Changing a minibinder against the flagellar assembly factor FliW

The target is FliW from Syntrophomonadaceae, possibly a single domain of it: MQLQTAILGEINIDENYIINFPEAIPGFPGENKFVLIPLDDNSPFYYLQSVKTKDLCLIVADPFTFFIDYEIDLDEESLQKLEIIDETTNFTLYCILTIPEDFKKTTANLLGPVIINWDKKIGLQFIAQNSDYTTKHFIFPPSKSENLTAAREGL

The starting design is a 64-residue minibinder: QVRIRRDPSGKYIMSSSSSSSSSSEEPSEEELERYEEILERVYRLYKRLKSEGYKLVIVVQDYN

This is the structural model for those sequences.
Amino acid sequence: MQLQTAILGEINIDENYIINFPEAIPGFPGENKFVLIPLDDNSPFYYLQSVKTKDLCLIVADPFTFFIDYEIDLDEESLQKLEIIDETTNFTLYCILTIPEDFKKTTANLLGPVIINWDKKIGLQFIAQNSDYTTKHFIFPPSKSENLTAAREGL
Amino acid sequence: QVRIRRDPSGKYIMSSSSSSSSSSEEPSEEELERYEEILERVYRLYKRLKSEGYKLVIVVQDYN
Repeated sequence: MQLQTAILGEINIDENYIINFPEAIPGFPGENKFVLIPLDDNSPFYYLQSVKTKDLCLIVADPFTFFIDYEIDLDEESLQKLEIIDETTNFTLYCILTIPEDFKKTTANLLGPVIINWDKKIGLQFIAQNSDYTTKHFIFPPSKSENLTAAREGL
Repeated sequence: QVRIRRDPSGKYIMSSSSSSSSSSEEPSEEELERYEEILERVYRLYKRLKSEGYKLVIVVQDYN
């Protein structure tokens, strides 16, 4: 099918790659279908493009590229909504990015990953409870002066 | 509850036990520079499209 996008123009997609979000991502009511498009062939970044709204495109990333020890506890309800049975289910986690004018201060939302079951084409944003992660983790190392400040105050 | 993590080979692990982090490789300085350039291009594209009347939700944060 042809899909209209602001960032990529008109693109052809296979309808089988449409991801259904039965529960819309918070802040985007009525947005129940997205496609995931690599931003660059050799990078951890993706466009998460709305099927309905050409102007709506989130930027997501592989969290494990930047946060090797990342982990999250899923509850049974979320596993059931995602239809994740066990480790053999083909699922992937992504973090939503916030990219400011000073792009070196790009942050990742590790508290609320987007989880996609590729076998069923189901996605949802899971919001962790009782997690030490936040919604704004820097993905690039701080500057020399910021390194000194971070070491003294903690993050 | 079920803990989700990913081992260095890219395999997802569902358990309560933590896996060893023996083979973690952080992006090289060159890879980080390339990632910065990619994100800079995305930000510039966002600004261009916004000036043309498009709404593009690259979440642009003002840290002030």

The site spreads across several parts of FliW. The binder's two strands meet the target's hydrophobic F64, L74, F91 and L93 and acidic D62, E71 and D73. Its helix lies against the target's D40, F45, F66, F103 and F140, and its C-terminal loop runs past the target's I7, D55, I59 and I99. All structures and outcomes here are computed, and none comes from a measurement. Each round makes one or more replacements in the best design so far and is compared with it.

Round 1 flags R6Q, in the binder's first strand, as a possible no-op for predicted affinity. Glutamine gives up arginine's salt bridge to target D62 but still rests on target F64, which suggests that this charge pair adds little. R6 stays.

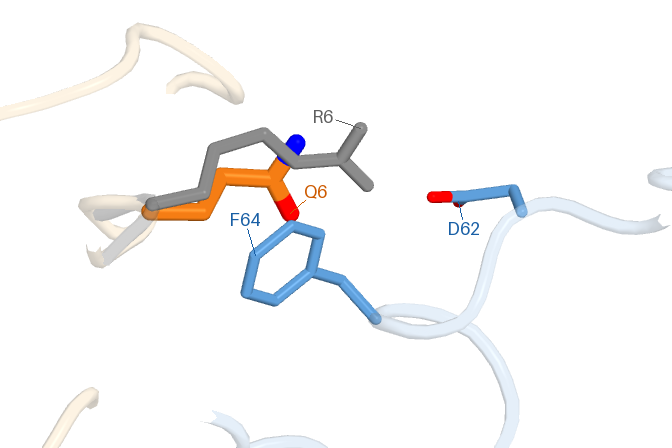
R6Q, with the old side chain in gray, the new one in orange, and target D62 and F64 in blue. Throughout, dashed lines are the polar contacts of just the one model drawn; the text follows the consensus of the predictions, so the two can differ.

Round 2 tries R5L/P27I/I38R, in the first strand, the loop before the helix and the helix. As I read the prediction, this is a loss for binding. Position 5 still only grazes the target, and I27 adds target F66. R38 leaves target L39 and forms a salt bridge with target D40, while binder R34 loses its own bridge to that residue. The arginines may compete for one carboxylate, though no replacement is tested alone. All three are dropped.

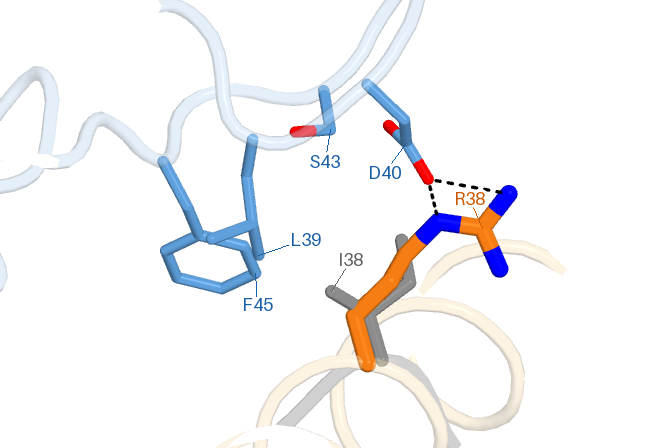
I38R with target L39, D40, S43 and F45.

For round 3's Y35I variant, in the helix, we'd expect binding to be far weaker than that of the best design so far. The tyrosine sits against target S43, P44, F45, F66 and F140, whereas the isoleucine variant cannot be placed reliably on the target. A short, branched side chain probably cannot stand in for the broad ring. Y35 stays.

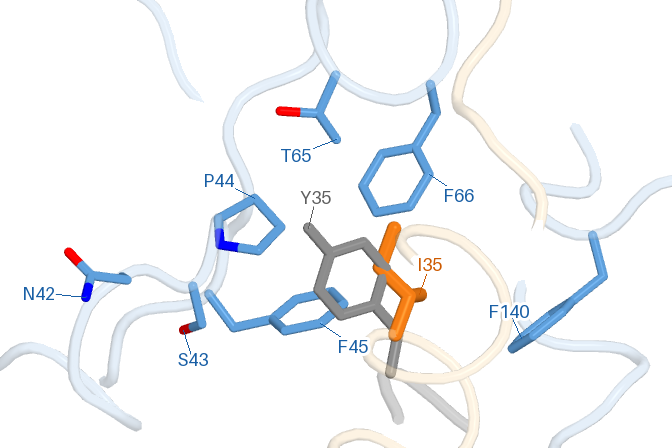
Y35I with target residues including P44, F45, F66 and F140.

Following R41E in the helix, the round 4 complex shows essentially unchanged predicted binding. Arginine only brushes target D40, and glutamate finds no lasting partner, so the charge reversal seems to have little to disrupt in this design. R41 stays.

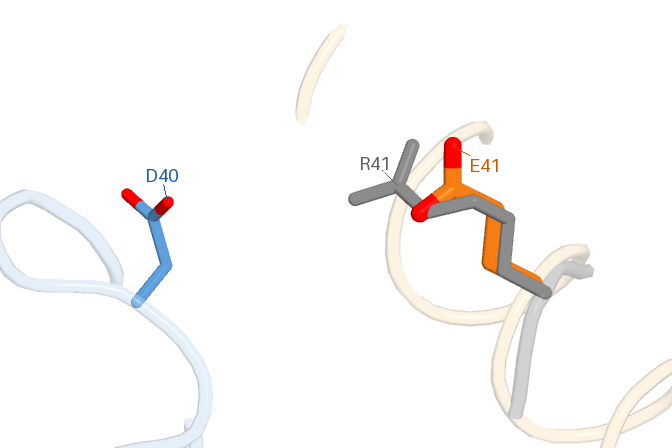
R41E with target D40.

In round 5, it seems from the prediction that R3K/R5L/V42L binds about as strongly as the best design so far. In the first strand, K3 keeps the salt bridges to target E71 and D73, and position 5 remains peripheral. In the helix, L42 trades target L39 for Y47 while keeping target I59. Preserving positive charge at 3 and hydrophobicity at 42 may explain the tolerance. None is carried forward.

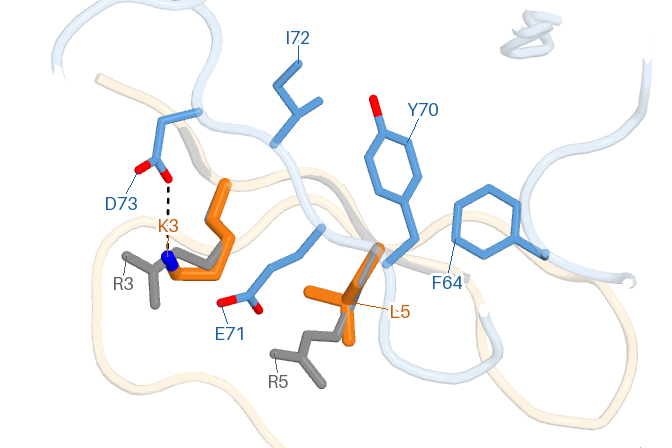
R3K/R5L with target F64, Y70, E71, I72 and D73.

Round 6 flags R6K, back in the first strand, as possibly neutral for predicted affinity. Lysine reproduces both the salt bridge to target D62 and the packing against target F64. Since glutamine does about as well, a side chain that reaches the target's ring may be enough. R6 remains.

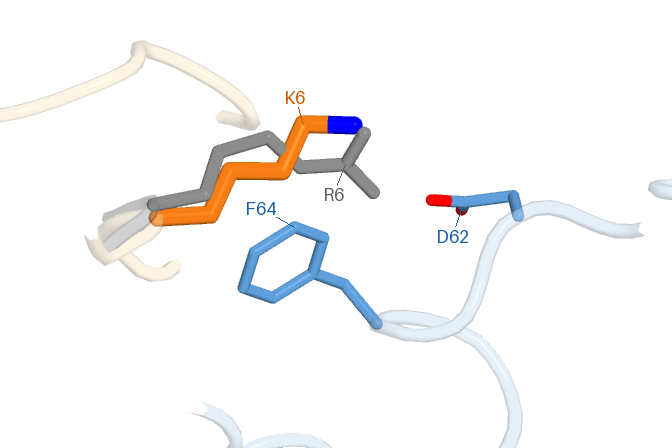
R6K with target D62 and F64.

Round 7 makes Y63F in the C-terminal loop, and the way I see it, this is a non-event for predicted binding. Tyrosine touches target P100 and K105 and hydrogen-bonds to the latter's backbone. Phenylalanine lacks the hydroxyl and holds no stable contact. Contacts this close to the chain's end may be worth little. Y63 stays.

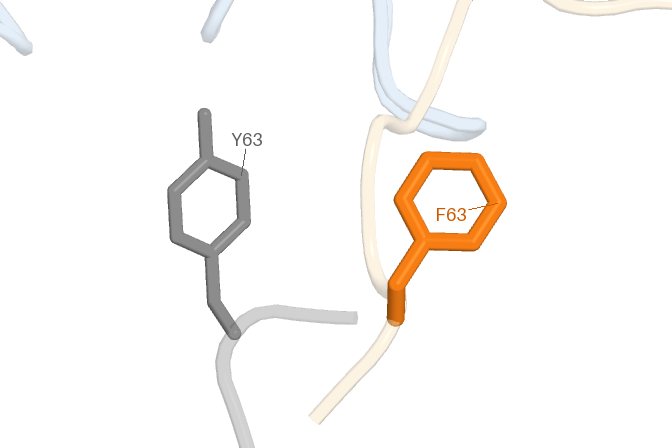
Y63F, with the old binder laid onto the new pose and no target residue near enough to draw.

For round 8's V59N variant, in the same loop, we'd expect stronger binding. Valine touches target T98 and shares a backbone-to-backbone hydrogen bond with target I99. Asparagine keeps the first contact and bonds to that backbone through its side chain, so an amide may suit this exposed stretch of main chain. The loop's other contacts also shift: binder V60 and Y63 gain target F28, while binder K55 loses its hydrogen bond to target D55. V59N is carried forward.

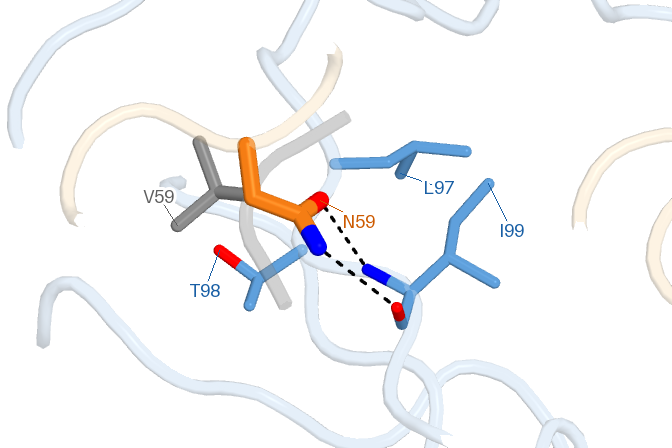
V59N with target L97, T98 and I99.

Following S23G/K55P/V60I, all in loops, the round 9 complex shows impaired predicted binding. Position 23 has no steady contact either way, P55 settles against target D55, and position 60 moves from target F28 to I99. Binder N59 and Q61 gain hydrogen bonds to the target's backbone, but binder L56 loses target I7 and D55, and binder N59 loses target T98. Proline's rigidity may unsettle the loop, although its effect is not isolated. The set is dropped.

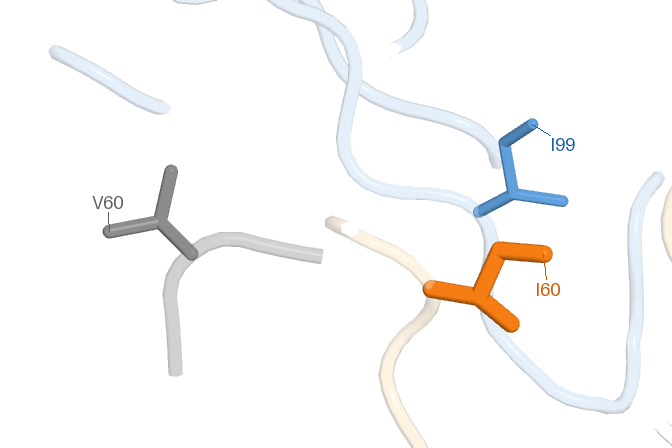
V60I with target I99, the old binder laid onto the new pose.

In round 10, the helix variant Y35I/L39I/E40L seems, as modelled, to bind far less strongly. The original residues together cover target F45, F66, F103 and F140, among others, and the variant yields no trustworthy arrangement of the complex. Given round 3, Y35I could suffice to explain this, so we learn little about the other two. None is kept.

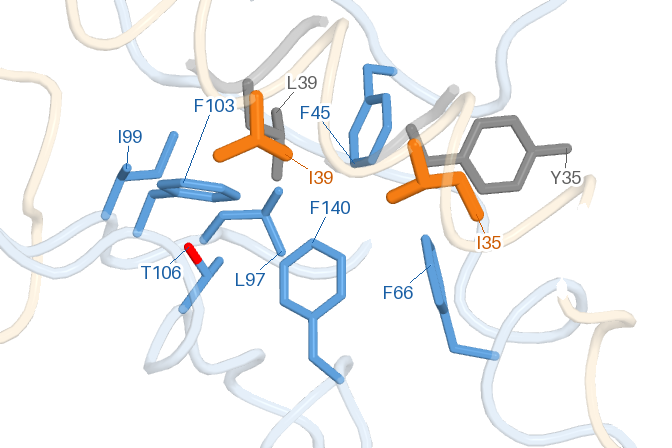
Y35I/L39I with target residues including F45, F66, F103 and F140.

Round 11 flags L39F, in the binder's helix, for a possible large loss of predicted affinity. Leucine fits against target F45, T106 and F140. Phenylalanine keeps these and adds target L97, I99, F103 and I139, while binder Y43 loses target I99. The added contacts do not explain the result; perhaps the ring crowds a space sized for leucine. Touching more of the target need not mean fitting it better. The leucine stays.

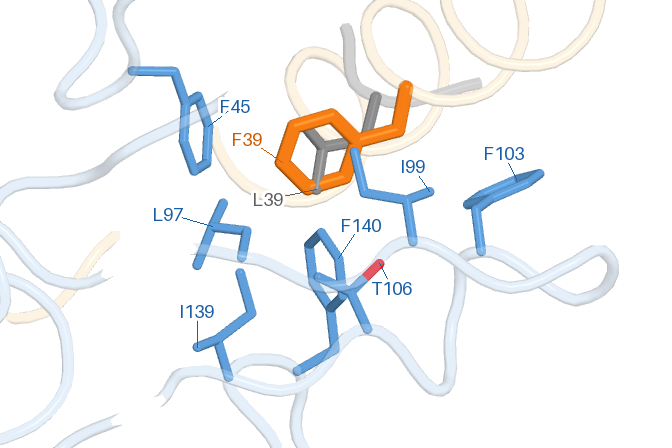
L39F with target F45, L97, I99, F103, T106, I139 and F140.

Round 12 applies Y35I to the design carrying V59N, and I read it as a large loss for predicted binding. This time isoleucine can be placed, touching target F45, F66 and F140 but missing target S43 and P44. Binder N59 also loses its hydrogen bond to target I99. Hydrophobicity alone appears insufficient without the tyrosine's reach, and Y35 remains.

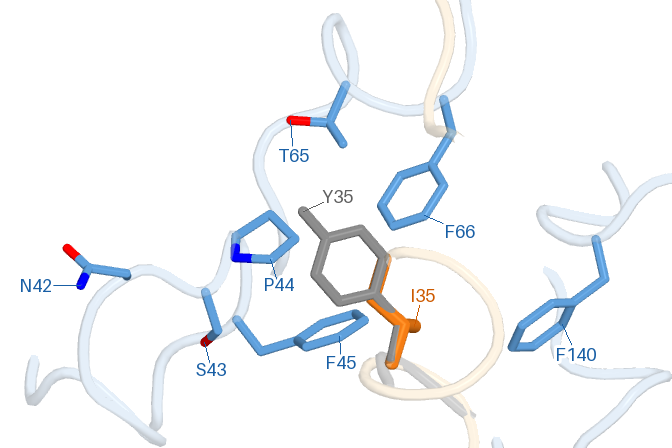
Y35I with target residues including S43, P44, F45, F66 and F140.

For round 13's V57I/I58M/V60I variant, in the C-terminal loop, we'd expect binding to be stronger than that of the best design so far. I57 keeps the backbone hydrogen bonds to target D55 and C57 and adds packing on the former. Where I58 only skims the surface, the longer, flexible M58 lies against target I7, C57 and I59. Position 60 again trades target F28 for I99. Closer hydrophobic packing plausibly helps, but the credit belongs to the set, and all three are carried forward.

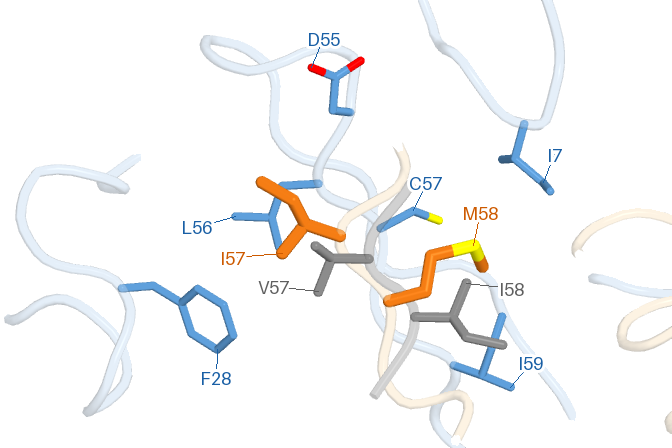
V57I/I58M with target I7, F28, D55, L56, C57 and I59.

Following M58V in that loop, the round 14 complex shows greatly impaired predicted binding. Valine retains target C57 but loses target I7 and I59, and the binder's K55, L56 and I57 each shed a contact. Together with isoleucine's loose fit, this suggests that side chains branching close to the backbone lack the reach needed here. M58 stays.

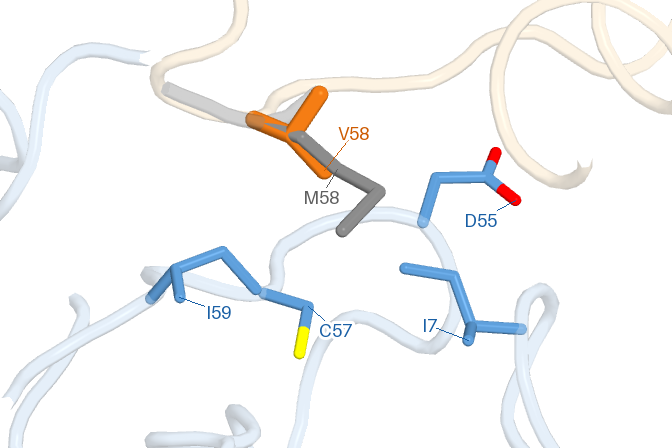
M58V with target I7, D55, C57 and I59.

In round 15, it seems from the prediction that N64Y, at the binder's last residue, binds less strongly. Neither side chain has a stable target partner. Elsewhere, binder I38 loses target F45, binder K55 loses target D55, and binder R41 loses the salt bridge it now makes with target D40. Nothing at position 64 explains these distant changes. N64 stays.

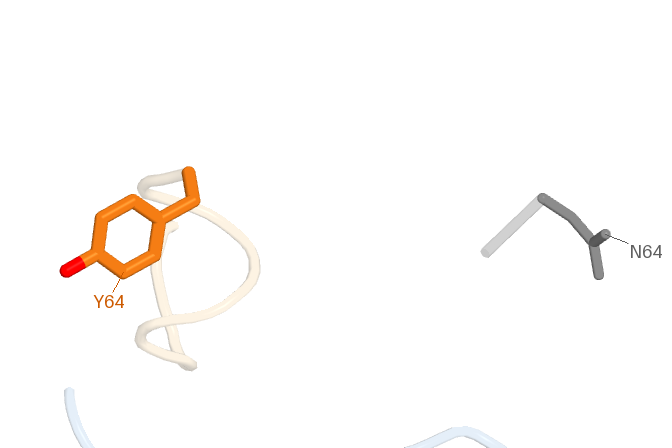
N64Y, with the old binder laid onto the new pose and no target residue near enough to draw.

Round 16 flags E36Q/R41P/N64K for a possible large loss of predicted affinity. In the helix, Q36 keeps target F140 but loses target F103 and K104, and P41 gives up the bridge to target D40. The terminal residue remains unengaged. Proline tends to disrupt helices, which could explain why this set fares worse than R41E did, but the replacements are not separated. All are dropped.

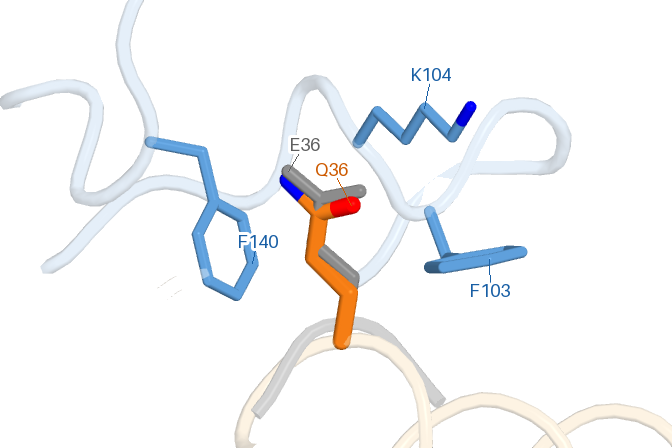
E36Q with target F103, K104 and F140.

Round 17 makes Y43H in the helix, and the way I see it, this is a gain for predicted binding. Tyrosine leans on target P100 and E101. Histidine keeps the glutamate contact and hydrogen-bonds to the proline's backbone. Binder K47 also gains a salt bridge to target E101, and binder V42 and I60 pick up target Y47 and I59, respectively. A smaller ring with a hydrogen-bond donor may fit this target loop more closely. Y43H is carried forward.

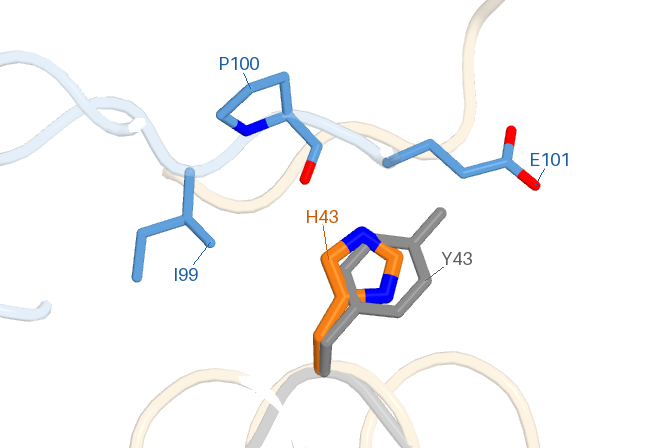
Y43H with target I99, P100 and E101.

The best design overall carries Y43H/V57I/I58M/V59N/V60I. It is predicted to bind far better than the starting design, and its interface is modelled with confidence.

Its sequence is: QVRIRRDPSGKYIMSSSSSSSSSSEEPSEEELERYEEILERVHRLYKRLKSEGYKLIMNIQDYN

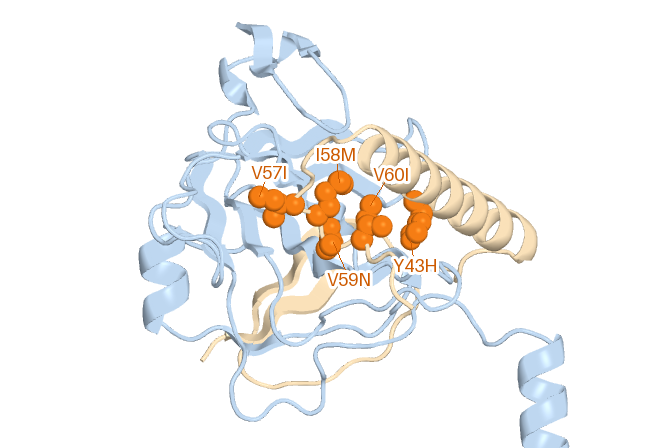
The whole final complex, with the target in pale blue, the binder in pale orange and the side chains that differ from the start as orange spheres.

The predictions favor a helix that presents tyrosine at 35 and leucine at 39 to the aromatic patch around target F45 and F140, with histidine at 43 to meet the backbone of target P100. In the C-terminal loop, they favor a long, flexible hydrophobic side chain at 58, reaching target I7 and I59, and asparagine at 59, which in the final design hydrogen-bonds to the backbones of target I59, L97 and I99. Isoleucines at 57 and 60 accompany these, though their separate value is unknown. The strands pair with the target's backbone through binder V2 and I4 and pack through Y12 and M14, none of which is varied. Binder positions 3, 5, 6, 42 and 63 each tolerate at least one alternative.

The predictions disfavor short, branched side chains at 35 and 58, phenylalanine at 39 and, for unclear reasons, tyrosine at 64. Arginine at 38 and proline at 41 or 55 also deserve caution, although they appear only alongside other replacements.